A tryptophan on a short helical stretch, with an arginine beside it and a pair of glutamates on another helix, marks this site on a transglycosylase SLT domain-containing protein from a marine sediment metagenome. The binder was a nanobody, and each round tested mutations against the best design so far, the baseline. All structures and outcomes here were predicted, and none was measured.

Target: MALGGTVSYTALGEIVAGYDWPTNEAFQVVDCESRWNPLAVSWAGSRGLMQLMPVHAWRFAARGWDYWTDVFVPERNVAIGYELWLEQGWIPWDCY

Starting nanobody: EVQLVESGGGLVQAGGSLRLSCVASGITISNDILAWYRQPPGNERDWVATIKGGATYYADSVKGRFTVSRDNAKNTLYLQMNSLEPEDTATYYCWDENTFIWGQGTLVTVSS

Modelled complex:
């Protein structure tokens, strides 16, 4: 059942491809981390499309966002993932 | 061996103050992104405050009451906690984002 909140894989791919990281690598990481599920929650507490841990809550707060809700918004999750990638490359993601 | 060691926790009455310290050894933390987290009993670890360079960031629940600071000469991160409430009861952890190292925690209990 698709009630208004369904995001197509094409739309999710466009969000990820909209950043200047290597697109194939980013697609691989997202696929391995969340299987392209923006609502994913792991056993360890990582959340969303790029499986961001609560330790990154301050990055959301700096933008006026709330980690606990906004980590599940694809655009916001990927924006924070890109910030991390600019700082550390793929080091934060074991799936790389 | 790299360690972060928190101290300064204890039992305090509501409205009181405490200062937590987190002393780093084996690394220099002066240029790192450092944060305080807390884990209330039976709950998940929640973000409290972060310091990055000269900028500080706070969770809404602690703004105006808590102040994070760093003393680079002592390789120490601080959390000044004022106007404590029972809801602030938790184990407080320091965290170094650049090294992915957690401290072991210090317990703060705020009685009503």
């Amino acid at each position: 059942m698709a009630l208004g909140g369904t995001v197509s894989y094409t739309a999710l791919g466009e969000i990820v491809a909209g950043y200047d990281w290597p697109t194939n690598e980013a697609f691989q990481v997202v696929d391995c981390e969340s299987r392209w599920n923006p609502l994913a929650v792991s056993w360890a507490g990582s959340r969303g499309l790029m499986q961001l841990m609560p330790v990154h809550a301050w990055r959301f707060a700096a933008r006026g966002w709330d980690y606990w809700t906004d980590v599940f918004v694809p655009e916001r999750n990927v924006a924070i993932g890109y910030e991390l990638w600019l700082e550390q490359g793929w080091i934060p993601w074991d799936c790389y | 061996e790299v360690q972060l060691v928190e101290s300064g926790g204890g039992l305090v009455q509501a409205g009181g103050s405490l200062r937590l310290s987190c002393v780093a050894s084996g690394i220099t933390i002066s240029n790192d992104i450092l944060a305080w987290y807390r884990q209330p009993p039976g709950n998940e670890r929640d973000w409290v405050a972060t310091i990055k360079g000269g900028a500080t960031y706070y969770a809404d629940s602690v703004k105006g009451r808590f102040t994070v600071s760093r003393d680079n000469a002592k390789n120490t991160l601080y959390l000044q906690m004022n106007s404590l409430e029972p809801e602030d009861t938790a184990t407080y952890y320091c965290w170094d984002e650049n090294t992915f190292i957690w401290g072991q925690g210090t317990l703060v209990t705020v009685s009503s």

Numbering is sequential along each chain, with no antibody scheme applied, and mutations always refer to the nanobody.

Round 1 made I33E in CDR1 and Y57F in CDR2, and the pair ranked lower. Neither the starting design nor this variant had a reliable placement on the target, so contacts could not explain the difference.

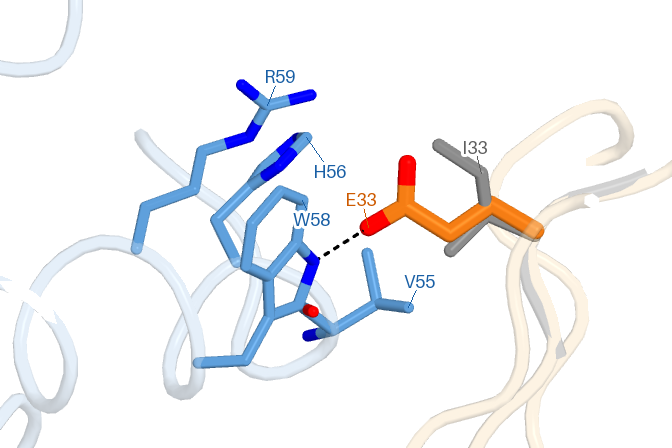
I33E near target Val55, His56, Trp58 and Arg59, with the old binder laid onto the new pose; old side chains are gray, new ones orange and target residues blue. Each close-up shows one of several predicted models, with close polar atoms joined by dashes; the text follows the consensus of the predictions, so the two can differ.

In round 2, I33V with W95M in CDR3 was predicted to bind worse than the start. Both side chains became smaller while staying hydrophobic, and the binding mode remained uncertain.

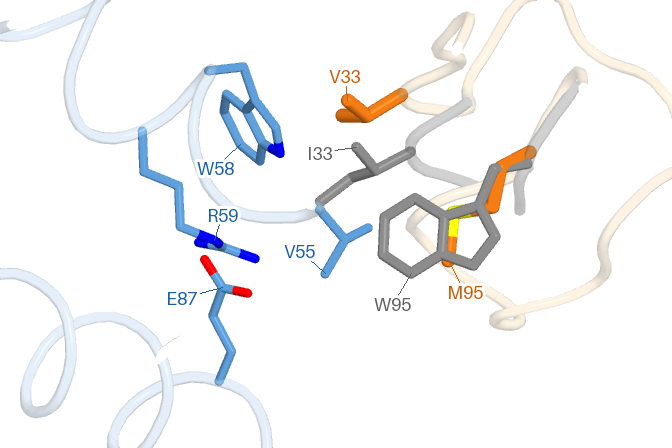
I33V and W95M with target Val55, Trp58, Arg59 and Glu87.

Round 3 paired T50F in CDR2 with E97M in CDR3, for a predicted loss. Two polar side chains became hydrophobic, but again no dependable complex emerged. The start remained the baseline.

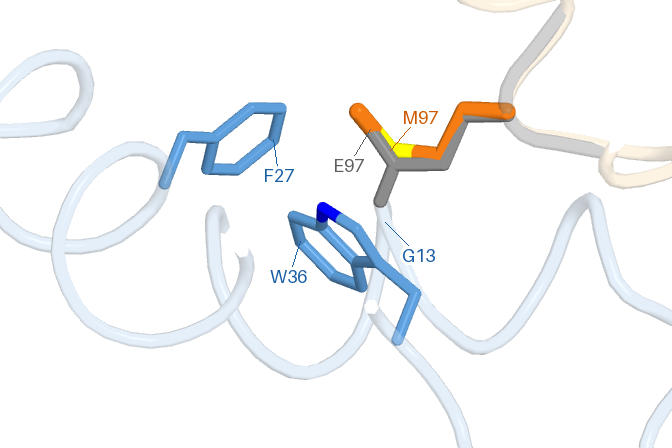
E97M with target Gly13, Phe27 and Trp36, the old binder laid onto the new pose.

Round 4, T50V with F100W in CDR3, brought a large predicted gain and became the baseline. The nanobody now had a credible pose, in which its Val50 lay against target Trp58 and its Trp100 against target Met53 and Val55. Valine replaces threonine's hydroxyl with a methyl, which plausibly suits an aromatic neighbor, while tryptophan offers the hydrophobic loop a broader ring than phenylalanine. Either or both could have been responsible.

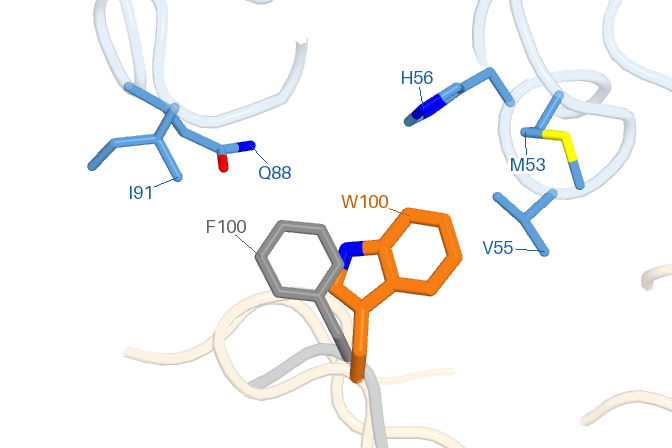
F100W with target Met53, Val55, His56, Gln88 and Ile91.

Round 5 tried V50Y and Y57V, which ranked far lower. In the baseline, the nanobody's Val50 and Tyr57 both touched target Trp58, and Tyr57 also reached target Ala62. The variant had no trustworthy pose. Tyrosine may have crowded position 50, and valine may have been too short at 57.

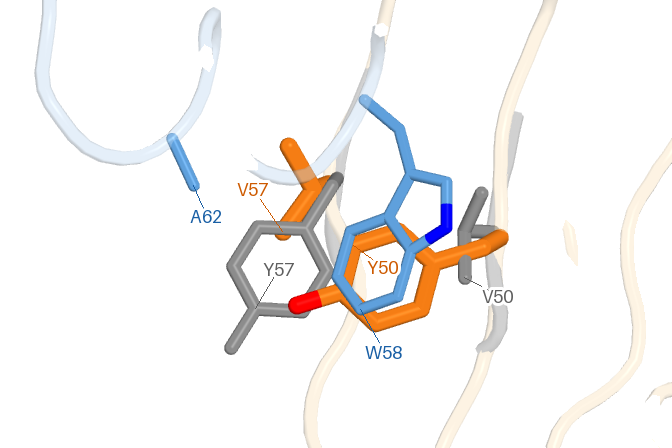
Y57V and V50Y with target Trp58 and Ala62, the variant laid onto the earlier pose.

In round 6, T28S in CDR1 with Y57F left the ranking about level, and the baseline stayed. Nanobody position 28 made no lasting contact as either residue. Phe57 covered target Trp58 and Ala62 as tyrosine had, suggesting that the hydroxyl was dispensable.

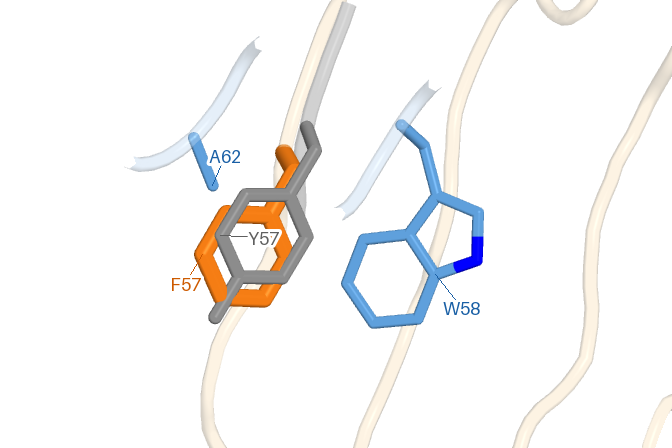
Y57F with target Trp58 and Ala62.

Round 7 combined I33L and Y57R and was predicted to bind much worse. The nanobody's Ile33 had only grazed target Trp58, Arg59 and Glu87, whereas Tyr57 had supplied real packing. The pose became uncertain, perhaps because a flexible, charged arginine was a poor substitute for that ring.

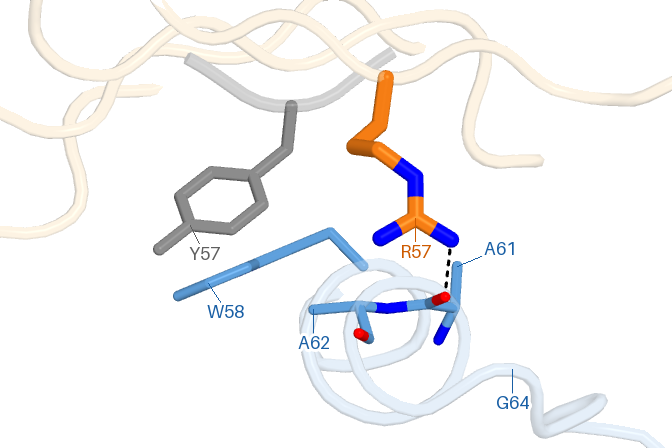
Y57R with target Trp58, Ala61, Ala62 and Gly64.

For round 8, I33N, Y57F and N98F in CDR3 together ranked about even with the baseline. The nanobody's Asn33 formed a hydrogen bond to target Glu87, and Phe57 kept the packing on target Trp58 and Ala62. Phe98 rested against target Gln88, where asparagine had made no stable contact. Nanobody Glu97 also switched its hydrogen bond from target Trp58 to His56. The added contacts brought no clear net benefit, and the mutations were not kept.

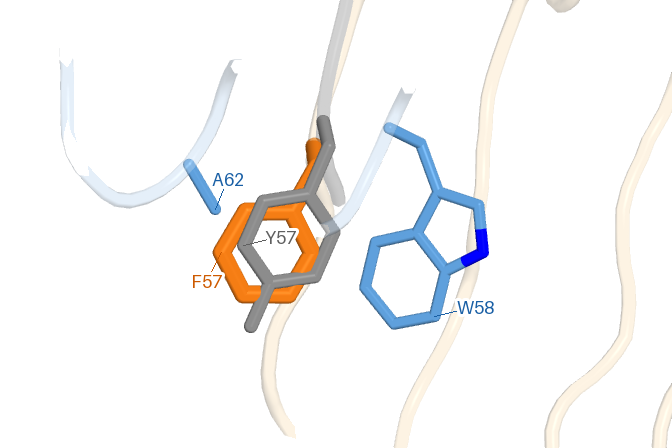
Y57F beside target Trp58 and Ala62.

Round 9, V50Y with Y57K, was computed to be strongly unfavorable. Two nanobody residues that had enclosed target Trp58 changed at once, and the pose could no longer be trusted. Since V50Y was shared with round 5, the bulky tyrosine could explain both results, although lysine also removed the ring at 57.

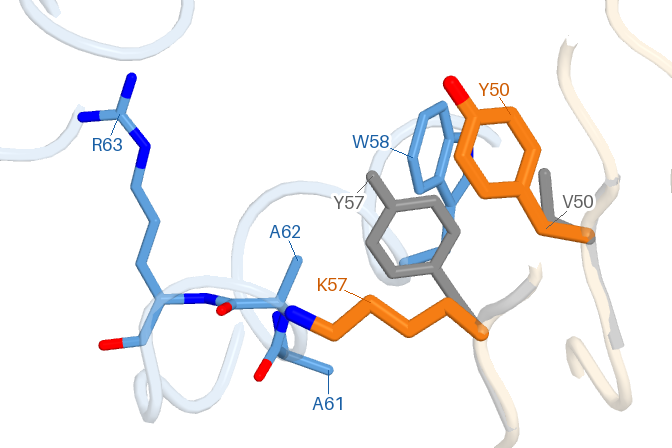
V50Y and Y57K with target Trp58, Ala61, Ala62 and Arg63, the variant laid onto the earlier pose.

In round 10, I33N, W95V and W100L were expected to hurt. The nanobody adopted a different pose, with Asn33 finding no steady partner. Its Val95 only brushed target Val55, which tryptophan had packed against, and Leu100 met target Pro54 and Val55 instead of Met53 and Val55. Removing two large rings probably weakened the hold on this loop.

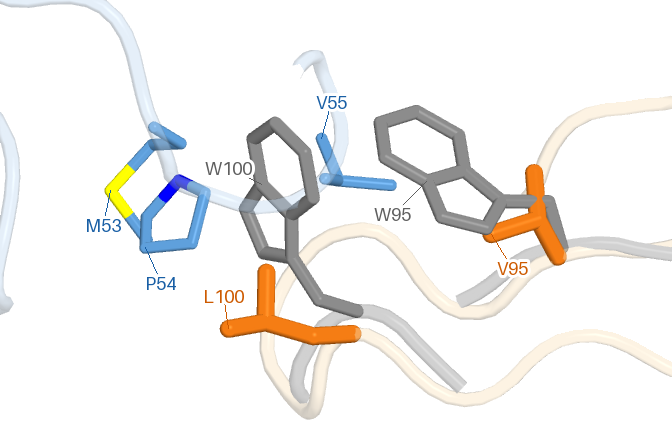
W100L and W95V with target Met53, Pro54 and Val55, the old binder laid onto the new pose.

Round 11 brought together I33N, K52R in CDR2 and N98F, and was predicted to bind better, becoming the baseline. The nanobody's Lys52 had formed a salt bridge with target Glu87. Arg52 bridged both Glu83 and Glu87 and lay against target Trp58, while remaining near the like charge of target Arg59. Its broad, flat guanidinium group is well suited to such a mixed acidic and aromatic surface.

Nanobody Asn33 again hydrogen-bonded to target Glu87, and Phe98 contacted target Gln88. Nanobody Glu97 traded its bond to target Trp58 for bonds to His56 and Gln88. Comparison with round 8 pointed toward K52R, but position 57 also differed, so the arginine's contribution was not isolated.

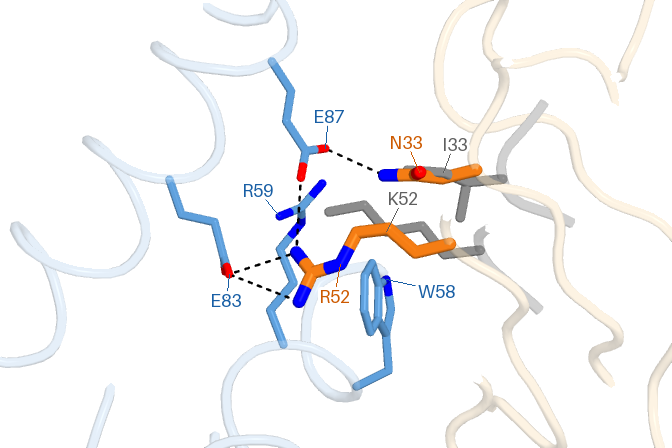
K52R and I33N with target Trp58, Arg59, Glu83 and Glu87.

Round 12 introduced V50M, W95F and E97Q, a large predicted loss that left no reliable pose. The nanobody's Val50 and Trp95 had packed against target Trp58 and Val55, respectively. Its Glu97, though close to the like-charged target Glu87, had made a salt bridge with target Arg59 alongside its hydrogen bonds. Glutamine cannot keep that bridge, and methionine may have been too long at 50.

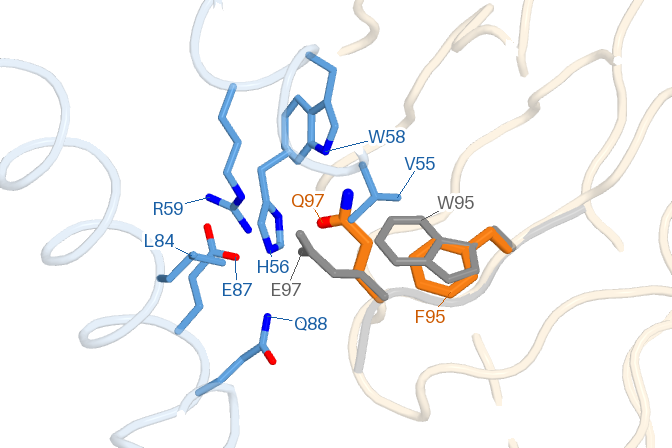
E97Q and W95F with target Val55, His56, Trp58, Arg59, Leu84, Glu87 and Gln88, the variant laid onto the earlier pose.

In round 13, N33A, Y57N and F98V ranked far below the baseline. They removed the amide that had bonded to target Glu87, the ring over target Trp58 and Ala62, and the ring against target Gln88. With the resulting pose uncertain, the cost could not be divided among them.

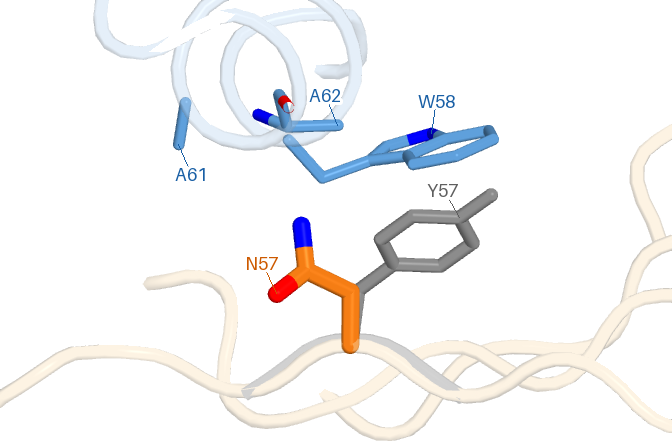
Y57N with target Trp58, Ala61 and Ala62, the variant laid onto the earlier pose.

Round 14, N33F with E97M, was expected to hurt badly. Neither hydrophobic replacement could reproduce the old polar contacts, from nanobody Asn33 to target Glu87 and from nanobody Glu97 to target His56, Arg59 and Gln88. Their loss may explain why no convincing pose remained.

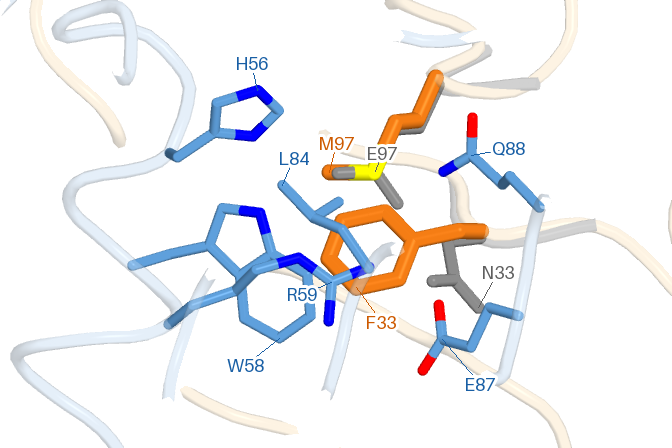
E97M and N33F with target His56, Trp58, Arg59, Leu84, Glu87 and Gln88, the variant laid onto the earlier pose.

Round 15 made N33I, A55K in CDR2 and F98N, and was computed to be unfavorable. The nanobody's Ile33 leaned on target Trp58 in place of the hydrogen bond to Glu87, and its Asn98 lost touch with target Gln88. Nanobody Glu97 bonded to target Trp58 again, giving up His56 and Gln88. Nanobody position 55 had no persistent contact before or after, so the two reversions were the likelier cause, hinting that Asn33 or Phe98 helped alongside Arg52.

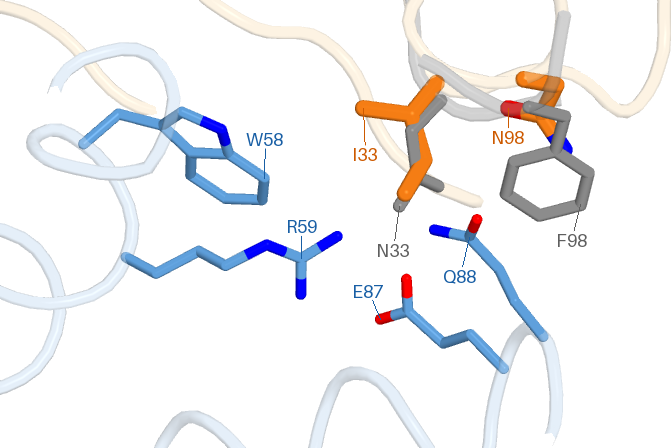
N33I and F98N with target Trp58, Arg59, Glu87 and Gln88.

In round 16, W95F and T99R, both in CDR3, ranked higher and were kept. The nanobody's Phe95 touched target Val55 more lightly than tryptophan had, and position 99 made no sustained contact as either residue. Nanobody Glu97 gained packing against target His56 but lost its hydrogen bond to Gln88. These contacts did not clearly account for the predicted gain.

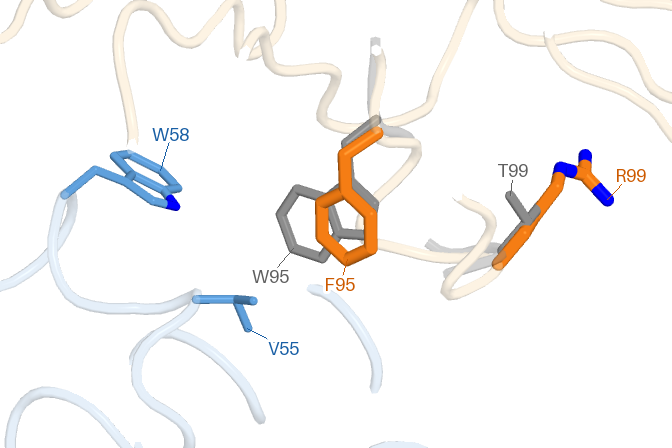
W95F and T99R with target Val55 and Trp58.

That design was the best overall, carrying I33N, T50V, K52R, W95F, N98F, T99R and F100W. It was predicted to bind far better than the start, though confidence in its interface was only moderate.

Final nanobody: EVQLVESGGGLVQAGGSLRLSCVASGITISNDNLAWYRQPPGNERDWVAVIRGGATYYADSVKGRFTVSRDNAKNTLYLQMNSLEPEDTATYYCFDEFRWIWGQGTLVTVSS

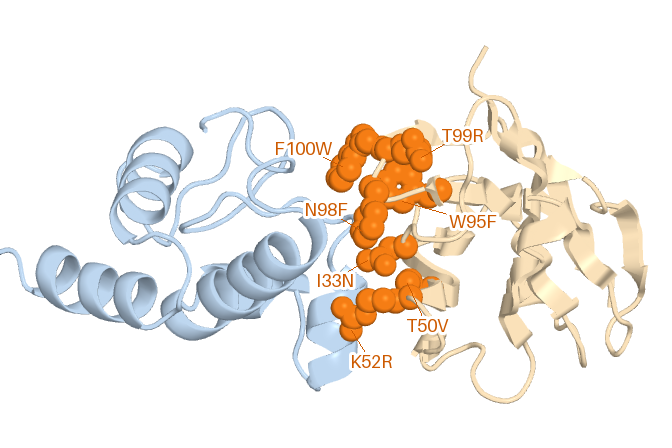
The final complex, with the target pale blue, the binder pale orange and side chains that differ from the start as orange spheres.

The predictions favored enclosing target Trp58 with a compact hydrophobic residue at nanobody position 50, an aromatic ring at 57 and framework Trp47, which also contacted target Ala57 and Ala61. At the target's Met53 and Val55 loop they favored large rings. Nanobody Trp100 covered both residues, while framework Trp102 and Tyr37 met Val55, the tyrosine also hydrogen-bonding to its backbone. Nanobody position 95 accepted the smaller ring of phenylalanine.

On the polar side, the favored nanobody residues were Arg52 for target Glu83 and Glu87, Asn33 for target Glu87, Glu97 for target His56 and Arg59, and Phe98 against target Glu87 and Gln88. The predictions argued against bulky residues at 50, nonaromatic ones at 57, removing the charge at 97, and shrinking 95 and 100 together to aliphatic side chains. Each preference was inferred from mutations made in combination.